Researcher: The target is the chromosome partition protein Smc from Cyanophyceae.

Target sequence: MQDADMFILPSYYENFGIAVAEAMATGTPVIISEGVYIWPDVKNYDAGWVTTLDVDALTQAIETAILSPEIREERGKNAYQLVKDKYSWSAIAQQVIEAYHNLNN

Starting binder: SEEDDSEEASEIAFPIKPREEDDDDIDDEELDERIDELLEKHPGNPLVKFIAQVLRRLLKKGISRSVIFEMIRTIKAQVS

The predicted pose of the binder on its target:
């Protein structure tokens, strides 16, 4: 399967957003709604576009992504970094270690 | 949970790979007609209705017919 140039998931309700994380792991920028649980990480890493479920807002995000291949490439790299930092097995293990450390404070 | 996996359509995933030379296959009038068909087939689906409005906005802007075409095909595949 070819990698996508962008991955769009406009969901009203969502759990973790596993499909979104999988897309980001391939270096694909995402366009998601605030229904996707991991949206704050996507926003903070500049890993794509986070929009409300509003016609104008989603249209504008898709338009910008289509017309901005350099931004897509940059945000795809950020998406990959987000996965490495927070969603890899080693990153999850480190978060568990830090949680135990904080409990000792 | 007893989610209605087809009709609720609370989530549709669009992995998009725009094609650079596919504008010859379908004109704007045909795309607009296909969007109408989606709405007719799924009249009570709020996500399909929302996406159809987005597709019409993209079509009016004339930015990429391949993206619109791929999104229509994806809805048809995921929402029966």
């Amino acid at each position: 399967m070819q990698d996508a140039d962008m991955f769009i998931l406009p969901s009203y309700y969502e759990n973790f957003g596993i499909a979104v994380a999988e897309a980001m792991a391939t270096g694909t920028p995402v366009i998601i709604s605030e229904g996707v649980y991991i949206w704050p990480d996507v926003k903070n890493y500049d890993a794509g576009w986070v929009t409300t479920l509003d016609v104008d807002a989603l249209t504008q995000a898709i338009e910008t992504a289509i017309l901005s291949p350099e931004i897509r490439e940059e945000r795809g790299k950020n998406a990959y970094q987000l996965v490495k930092d927070k969603y890899s097995w080693s990153a999850i293990a480190q978060q568990v270690i830090e949680a135990y450390h904080n409990l000792n404070n | 949970s007893e989610e209605d996996d087809s009709e609720e359509a609370s989530e549709i995933a669009f992995p998009i790979k725009p094609r650079e030379e596919d504008d010859d296959d379908i004109d704007d009038e045909e795309l607009d007609e296909r969007i109408d068909e989606l709405l007719e087939k799924h009249p009570g689906n709020p996500l399909v209705k929302f996406i159809a409005q987005v597709l019409r906005r993209l079509l009016k802007k004339g930015i990429s017919r391949s993206v619109i075409f791929e999104m229509i095909r994806t809805i048809k595949a995921q929402v029966s």

Modeller: Every structure and binding outcome here is a prediction, and none is a measurement.

Researcher: What happens with binder Phe14 to Met and Ile16 to Phe?

Modeller: They give a predicted loss, so the starting design remains the reference. Both strand positions keep their backbone hydrogen bonds, 14 with target Ile8 and 16 with target Asp5 and Met6. Their packing partners are also unchanged, so the contacts don't explain the loss.

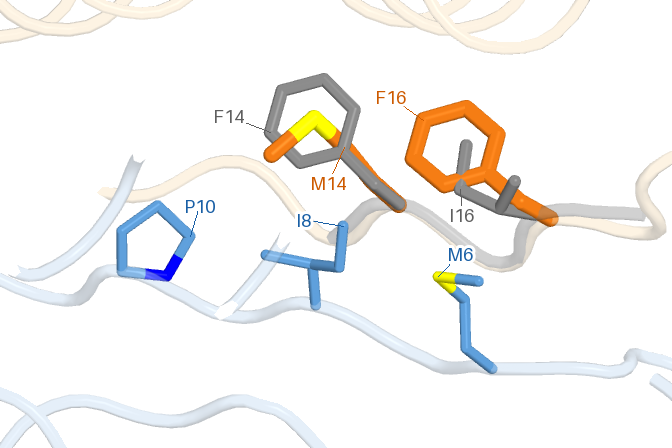
Phe14 to Met and Ile16 to Phe, with old side chains gray, new ones orange, and target Met6, Ile8 and Pro10 blue. Only one of the repeated predictions is pictured each time, with dashes for its possible hydrogen bonds; the text counts only contacts that most of the models share.

Researcher: And Phe50 to Tyr with Leu58 to Asn, in the binder's second helix?

Modeller: A large predicted loss. In the reference, Phe50 rests against target Leu53, Asp54, Val55 and Leu58, while the binder's own Leu58 meets target Thr59 and Ile62. The mutant has no reliable placement. Added polarity may suit this largely hydrophobic surface poorly, though neither mutation is isolated.

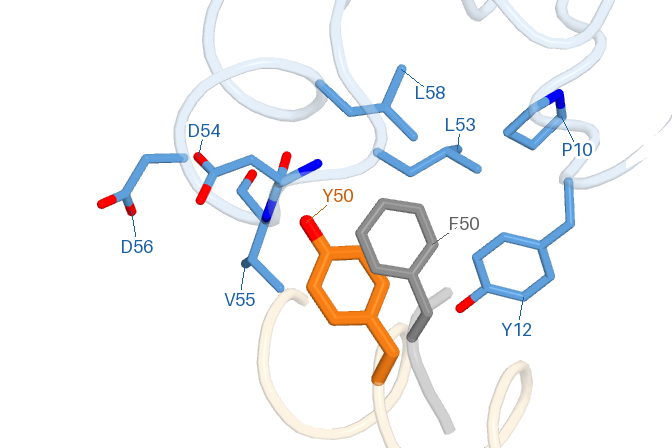
Phe50 to Tyr, overlaid on the reference pose, near target Leu53, Asp54, Val55 and Leu58.

Researcher: What about the binder loop mutations Glu11 to Leu and Pro18 to Arg?

Modeller: They are predicted to be harmless, but without a gain they aren't kept. Position 11 leaves target Leu9 and only grazes Glu14. Arg18 trades proline's contacts with target Asp5 and Met6 for a backbone hydrogen bond to Asp5.

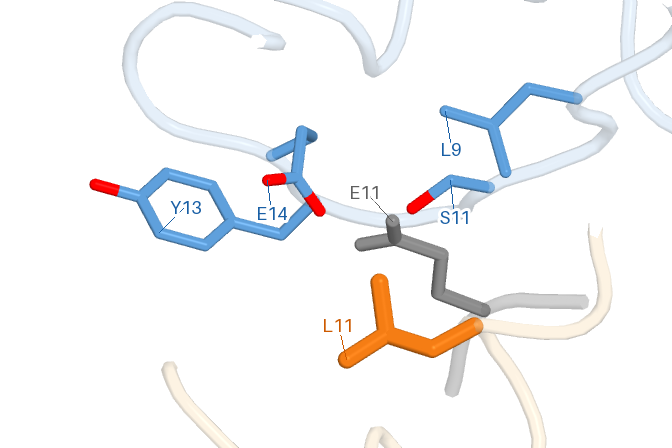
Glu11 to Leu beside target Leu9, Ser11, Tyr13 and Glu14.

Researcher: Binder Ala13 to Ser with Arg57 to Glu?

Modeller: Predicted binding is about the same. Ser13, in a loop, still lies against target Phe7. On the helix, Glu57 keeps target Thr59 but loses Val55 and the salt bridge to Asp56. Tolerating a charge reversal suggests that this bridge contributes little.

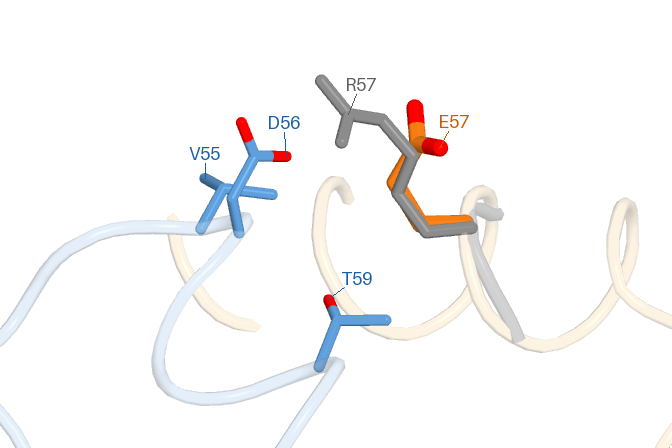
Arg57 to Glu with target Val55, Asp56 and Thr59.

Researcher: How do binder Glu11 to Arg and Val54 to Ala fare?

Modeller: The pair is predicted to be neutral. Arg11 keeps target Leu9 and forms a salt bridge with Glu14. In the second helix, Val54 touches target Val55, Leu58 and Thr59, whereas alanine reaches only Leu58. The effects could be small or could cancel.

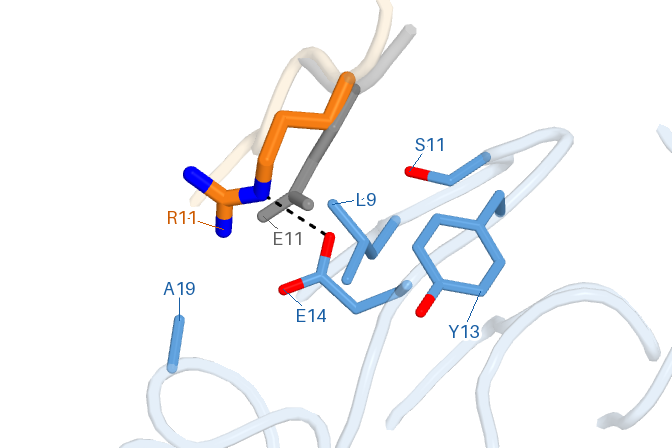
Glu11 to Arg near target Leu9 and Glu14.

Researcher: Binder Leu47 to Phe and Ile63 to Lys?

Modeller: Neither a gain nor a loss is predicted. Helix position 47 moves from target Tyr12 to Pro10, which binder Ile51 stops touching. In the loop, Ile63 covers target Glu63, Ile66 and Leu67, while lysine retains only Leu67. These contacts appear adjustable.

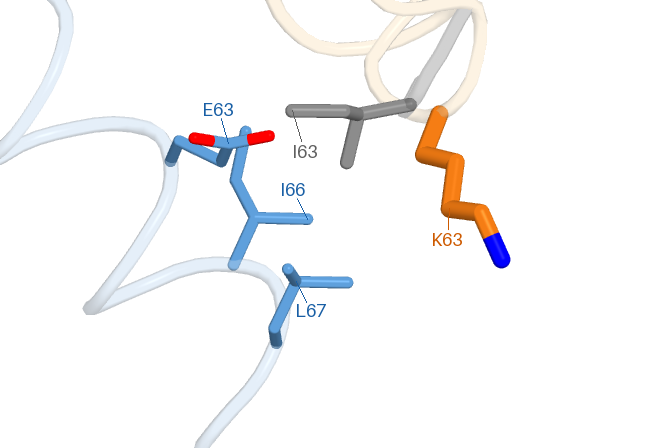
Ile63 to Lys beside target Glu63, Ile66 and Leu67.

Researcher: What about binder Arg57 to Tyr with Leu58 to Met?

Modeller: That design is predicted to be very harmful. The binder shifts, and neither residue holds a lasting contact, where previously they covered target Val55, Asp56, Thr59 and Ile62. Nearby packing against target Glu63 and Ile66 is lost too. Either mutation could be responsible.

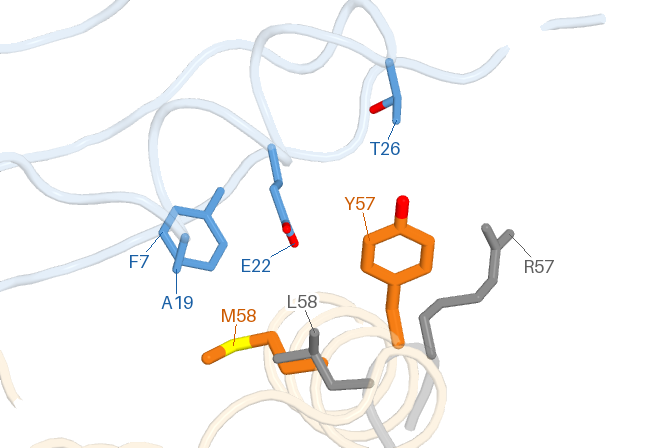
Arg57 to Tyr and Leu58 to Met, with the old binder overlaid on the new pose, and target Phe7, Ala19, Glu22 and Thr26.

Researcher: And binder Phe14 to Met with Leu58 to Ala?

Modeller: Together they are predicted to be harmless. Met14 preserves the contacts with target Ile8 and Pro10, hinting that Ile16 to Phe drives the earlier strand loss. Ala58 loses target Ile62 and just brushes Thr59, so leucine's full bulk seems dispensable here.

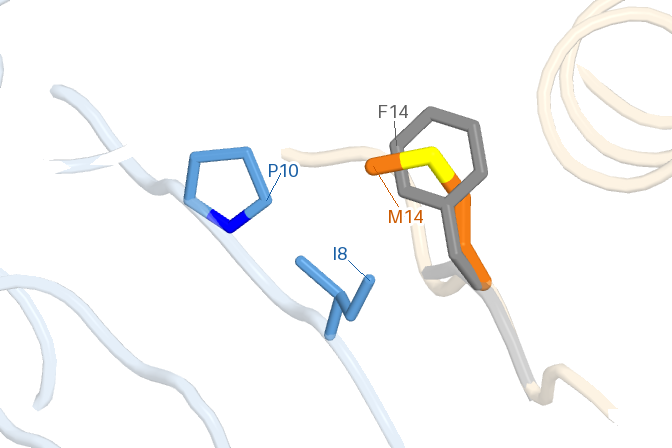
Phe14 to Met against target Ile8 and Pro10.

Researcher: Binder Pro15 to Gly and Phe50 to Leu?

Modeller: The prediction shows little change. On the strand, glycine only skims target Met6 and Phe7, where proline rests against Phe7. Leu50 reaches the same target residues as phenylalanine, suggesting that a hydrophobic side chain serves there without an aromatic ring.

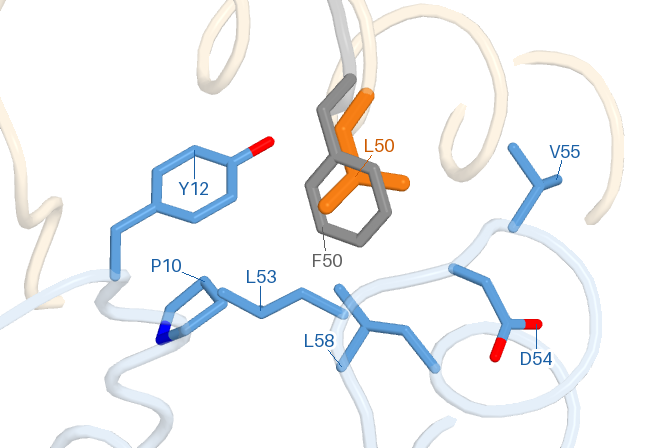
Phe50 to Leu among target Leu53, Asp54, Val55 and Leu58.

Researcher: What do binder Ser10 to Gln and Val67 to Trp do?

Modeller: They leave predicted binding roughly level. Loop position 10 loses its backbone hydrogen bond to target Ser11. Trp67, in the third helix, keeps target Ile66 and extends to Met6, but binder Ile16 loses its packing there, so one contact may simply replace another.

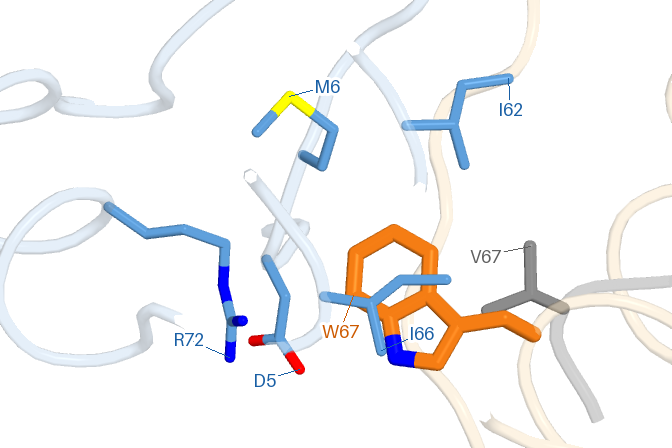
Val67 to Trp near target Met6, Ile62 and Ile66.

Researcher: Binder Leu58 to Lys with Lys61 to His?

Modeller: The predicted loss is large, with no dependable bound arrangement. In the reference, binder Leu58 covers target Thr59 and Ile62, and Lys61, a helical turn along, forms a salt bridge with target Glu63. Placing charge beside Ile62, losing that bridge, or both could be costly.

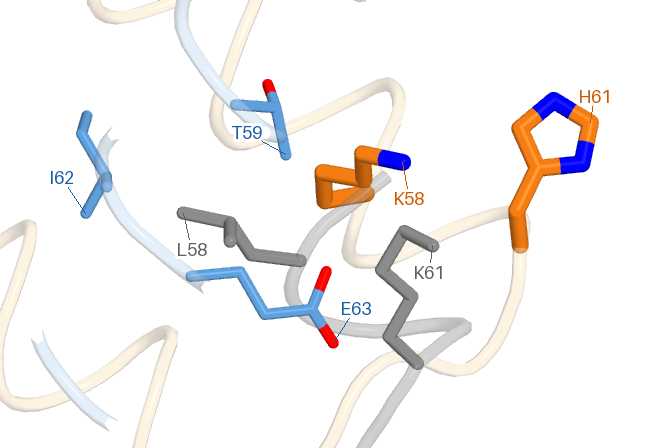
Leu58 to Lys and Lys61 to His with target Thr59, Ile62 and Glu63.

Researcher: How about binder Glu11 to Tyr and Val54 to Met?

Modeller: They are predicted to be strongly harmful. Tyr11 keeps target Leu9 and adds Ser11. Met54 keeps target Leu58 and Thr59 but exchanges Val55 for Ile62, and binder Phe14 loses target Pro10. Since position 11 tolerates leucine and arginine, I suspect methionine is too long for this spot.

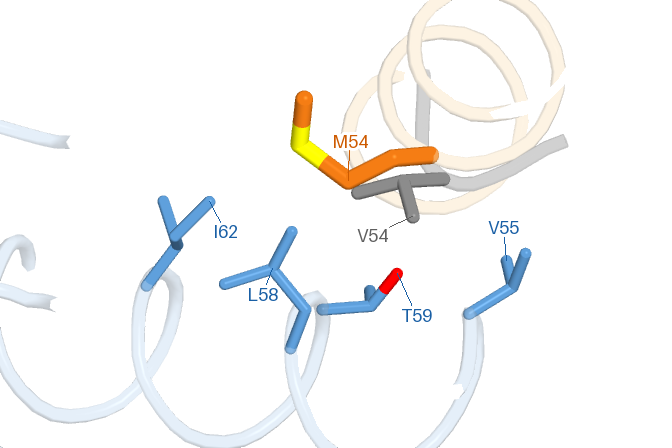
Val54 to Met among target Val55, Leu58, Thr59 and Ile62.

Researcher: Binder Pro15 to Asp and Asp23 to Pro?

Modeller: This is a predicted gain, and the design becomes the reference. Asp15 gives up proline's contact with target Phe7 and sits near the like-charged Asp5, while loop position 23 has no stable target contact before or after. Binder Lys17 now touches target Asp5, but binder Ile16 loses its backbone bond to that residue and Pro18 loosens from it. These contacts don't account for the gain.

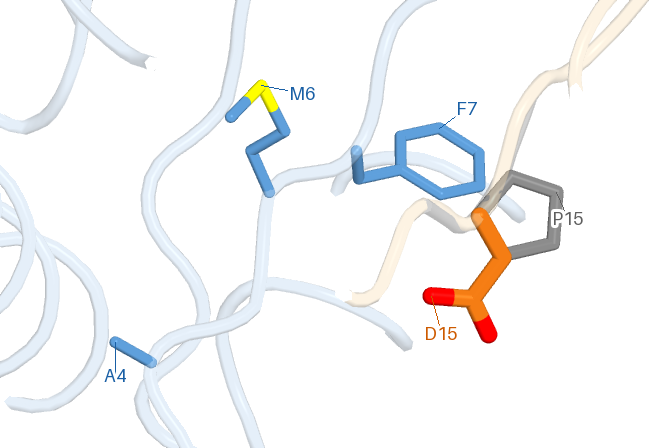
Pro15 to Asp beside target Ala4, Met6 and Phe7.

Researcher: What about binder Glu11 to Gly with Val54 to Tyr?

Modeller: A heavy loss is predicted, and the binder can't be placed with confidence. Glycine removes a side chain that touches target Leu9, and tyrosine puts a large ring where valine fits against target Val55, Leu58 and Thr59. Crowding at 54 would agree with the alanine and methionine designs, though glycine's flexibility may contribute.

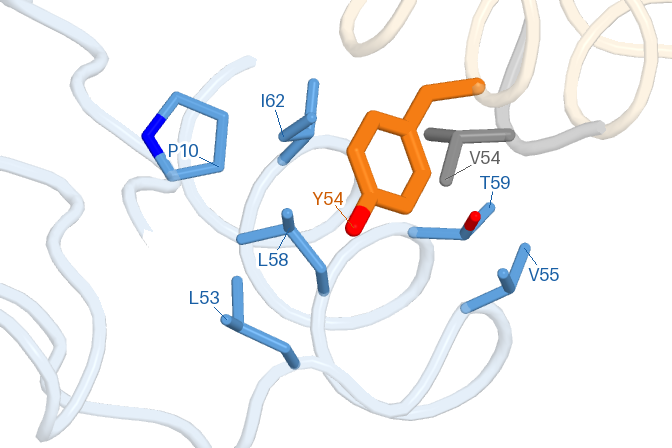
Val54 to Tyr with target Val55, Leu58, Thr59 and Ile62.

Researcher: Binder Pro46 to Phe and Leu58 to Tyr?

Modeller: These are predicted to be severely harmful, leaving no trustworthy pose. In the reference, Pro46 in the second helix only grazes target Tyr12, while binder Leu58 lies against target Thr59 and Ile62. Tyrosine may fit poorly there, but replacing the proline could also matter.

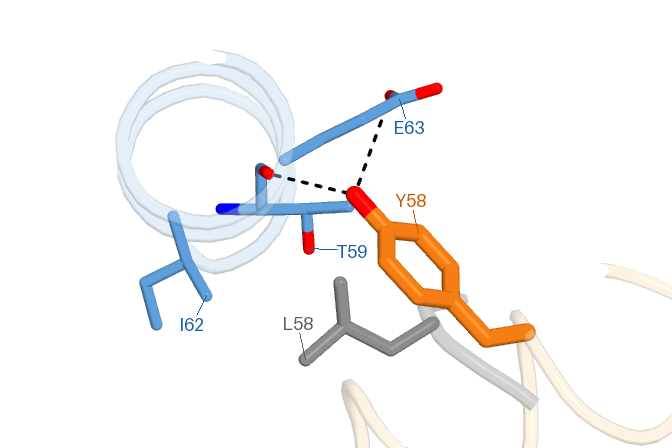
Leu58 to Tyr near target Thr59, Ile62 and Glu63.

Researcher: And binder Asp15 to Val with Arg57 to Ala?

Modeller: Predicted binding hardly moves, so the reference keeps Asp15 and Arg57. Val15 restores contact with target Phe7 and removes the charge near Asp5. Ala57 retains only target Thr59, again suggesting that the bridge to Asp56 is optional.

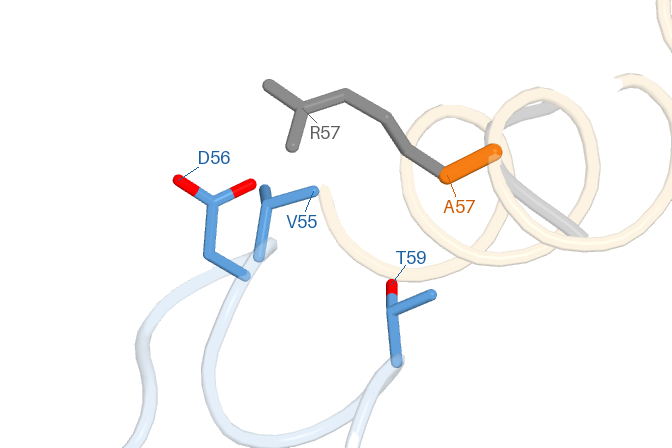
Arg57 to Ala with target Val55, Asp56 and Thr59.

Researcher: What happens with binder Ala9 to Asn and Pro18 to Val?

Modeller: The pair is predicted to be helpful, and both are kept. Loop position 9 makes no persistent target contact either way. Pro18 only brushes the target, whereas Val18 settles against target Asp5, Ile66 and Arg72 and makes a backbone hydrogen bond to Asp5. Binder Ile16 regains its backbone bond to that aspartate, as Lys17 loses contact with it. Valine has the backbone NH that proline lacks, which may extend the strand pairing, although its effect isn't separated from Asn9's.

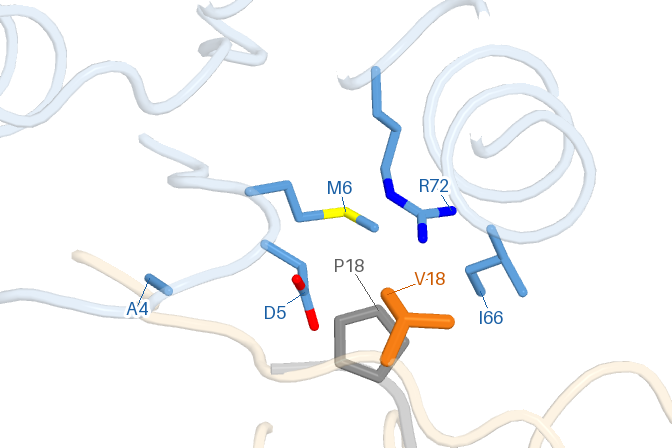
Pro18 to Val among target Ala4, Asp5, Met6, Ile66 and Arg72.

Researcher: Which design is best overall?

Modeller: The predictions favor the one carrying Ala9 to Asn, Pro15 to Asp, Pro18 to Val and Asp23 to Pro. It is a predicted gain over the start, with a confidently modelled interface.

Final binder: SEEDDSEENSEIAFDIKVREEDPDDIDDEELDERIDELLEKHPGNPLVKFIAQVLRRLLKKGISRSVIFEMIRTIKAQVS

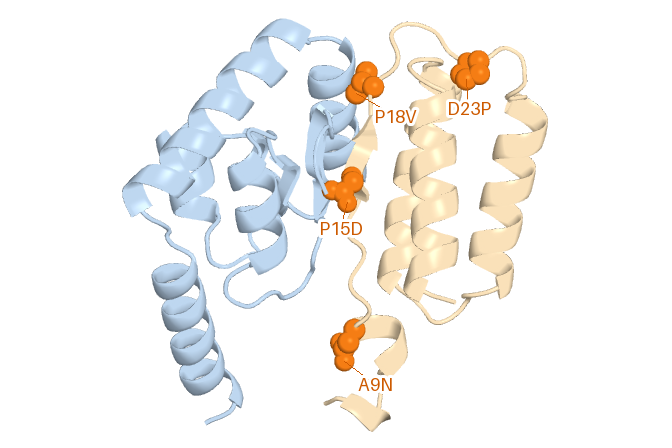
The final complex, with the target pale blue, the binder pale orange and side chains that differ from the start as orange spheres.

Researcher: What does this target want from a binder?

Modeller: The predictions favor a strand whose backbone pairs with target Asp5, Met6 and Ile8. Binder position 14 takes phenylalanine or apparently methionine, 16 is best left as isoleucine, and valine at 18 adds packing and a hydrogen bond. Both gains include removing a proline in or beside this strand, though always with another mutation.

They also favor a hydrophobic helix face against target Val55, Leu58, Thr59 and Ile62. On the binder, that means phenylalanine or leucine at 50, valine or alanine at 54, and leucine or alanine at 58. Keeping binder Lys61 opposite target Glu63 is prudent, whereas salt bridges from binder positions 11 and 57 bring no clear predicted benefit.

Avoid large side chains at binder position 54, and polar, charged, longer or aromatic ones at 58. Each appears only in paired mutations, but every such design shows a large predicted loss.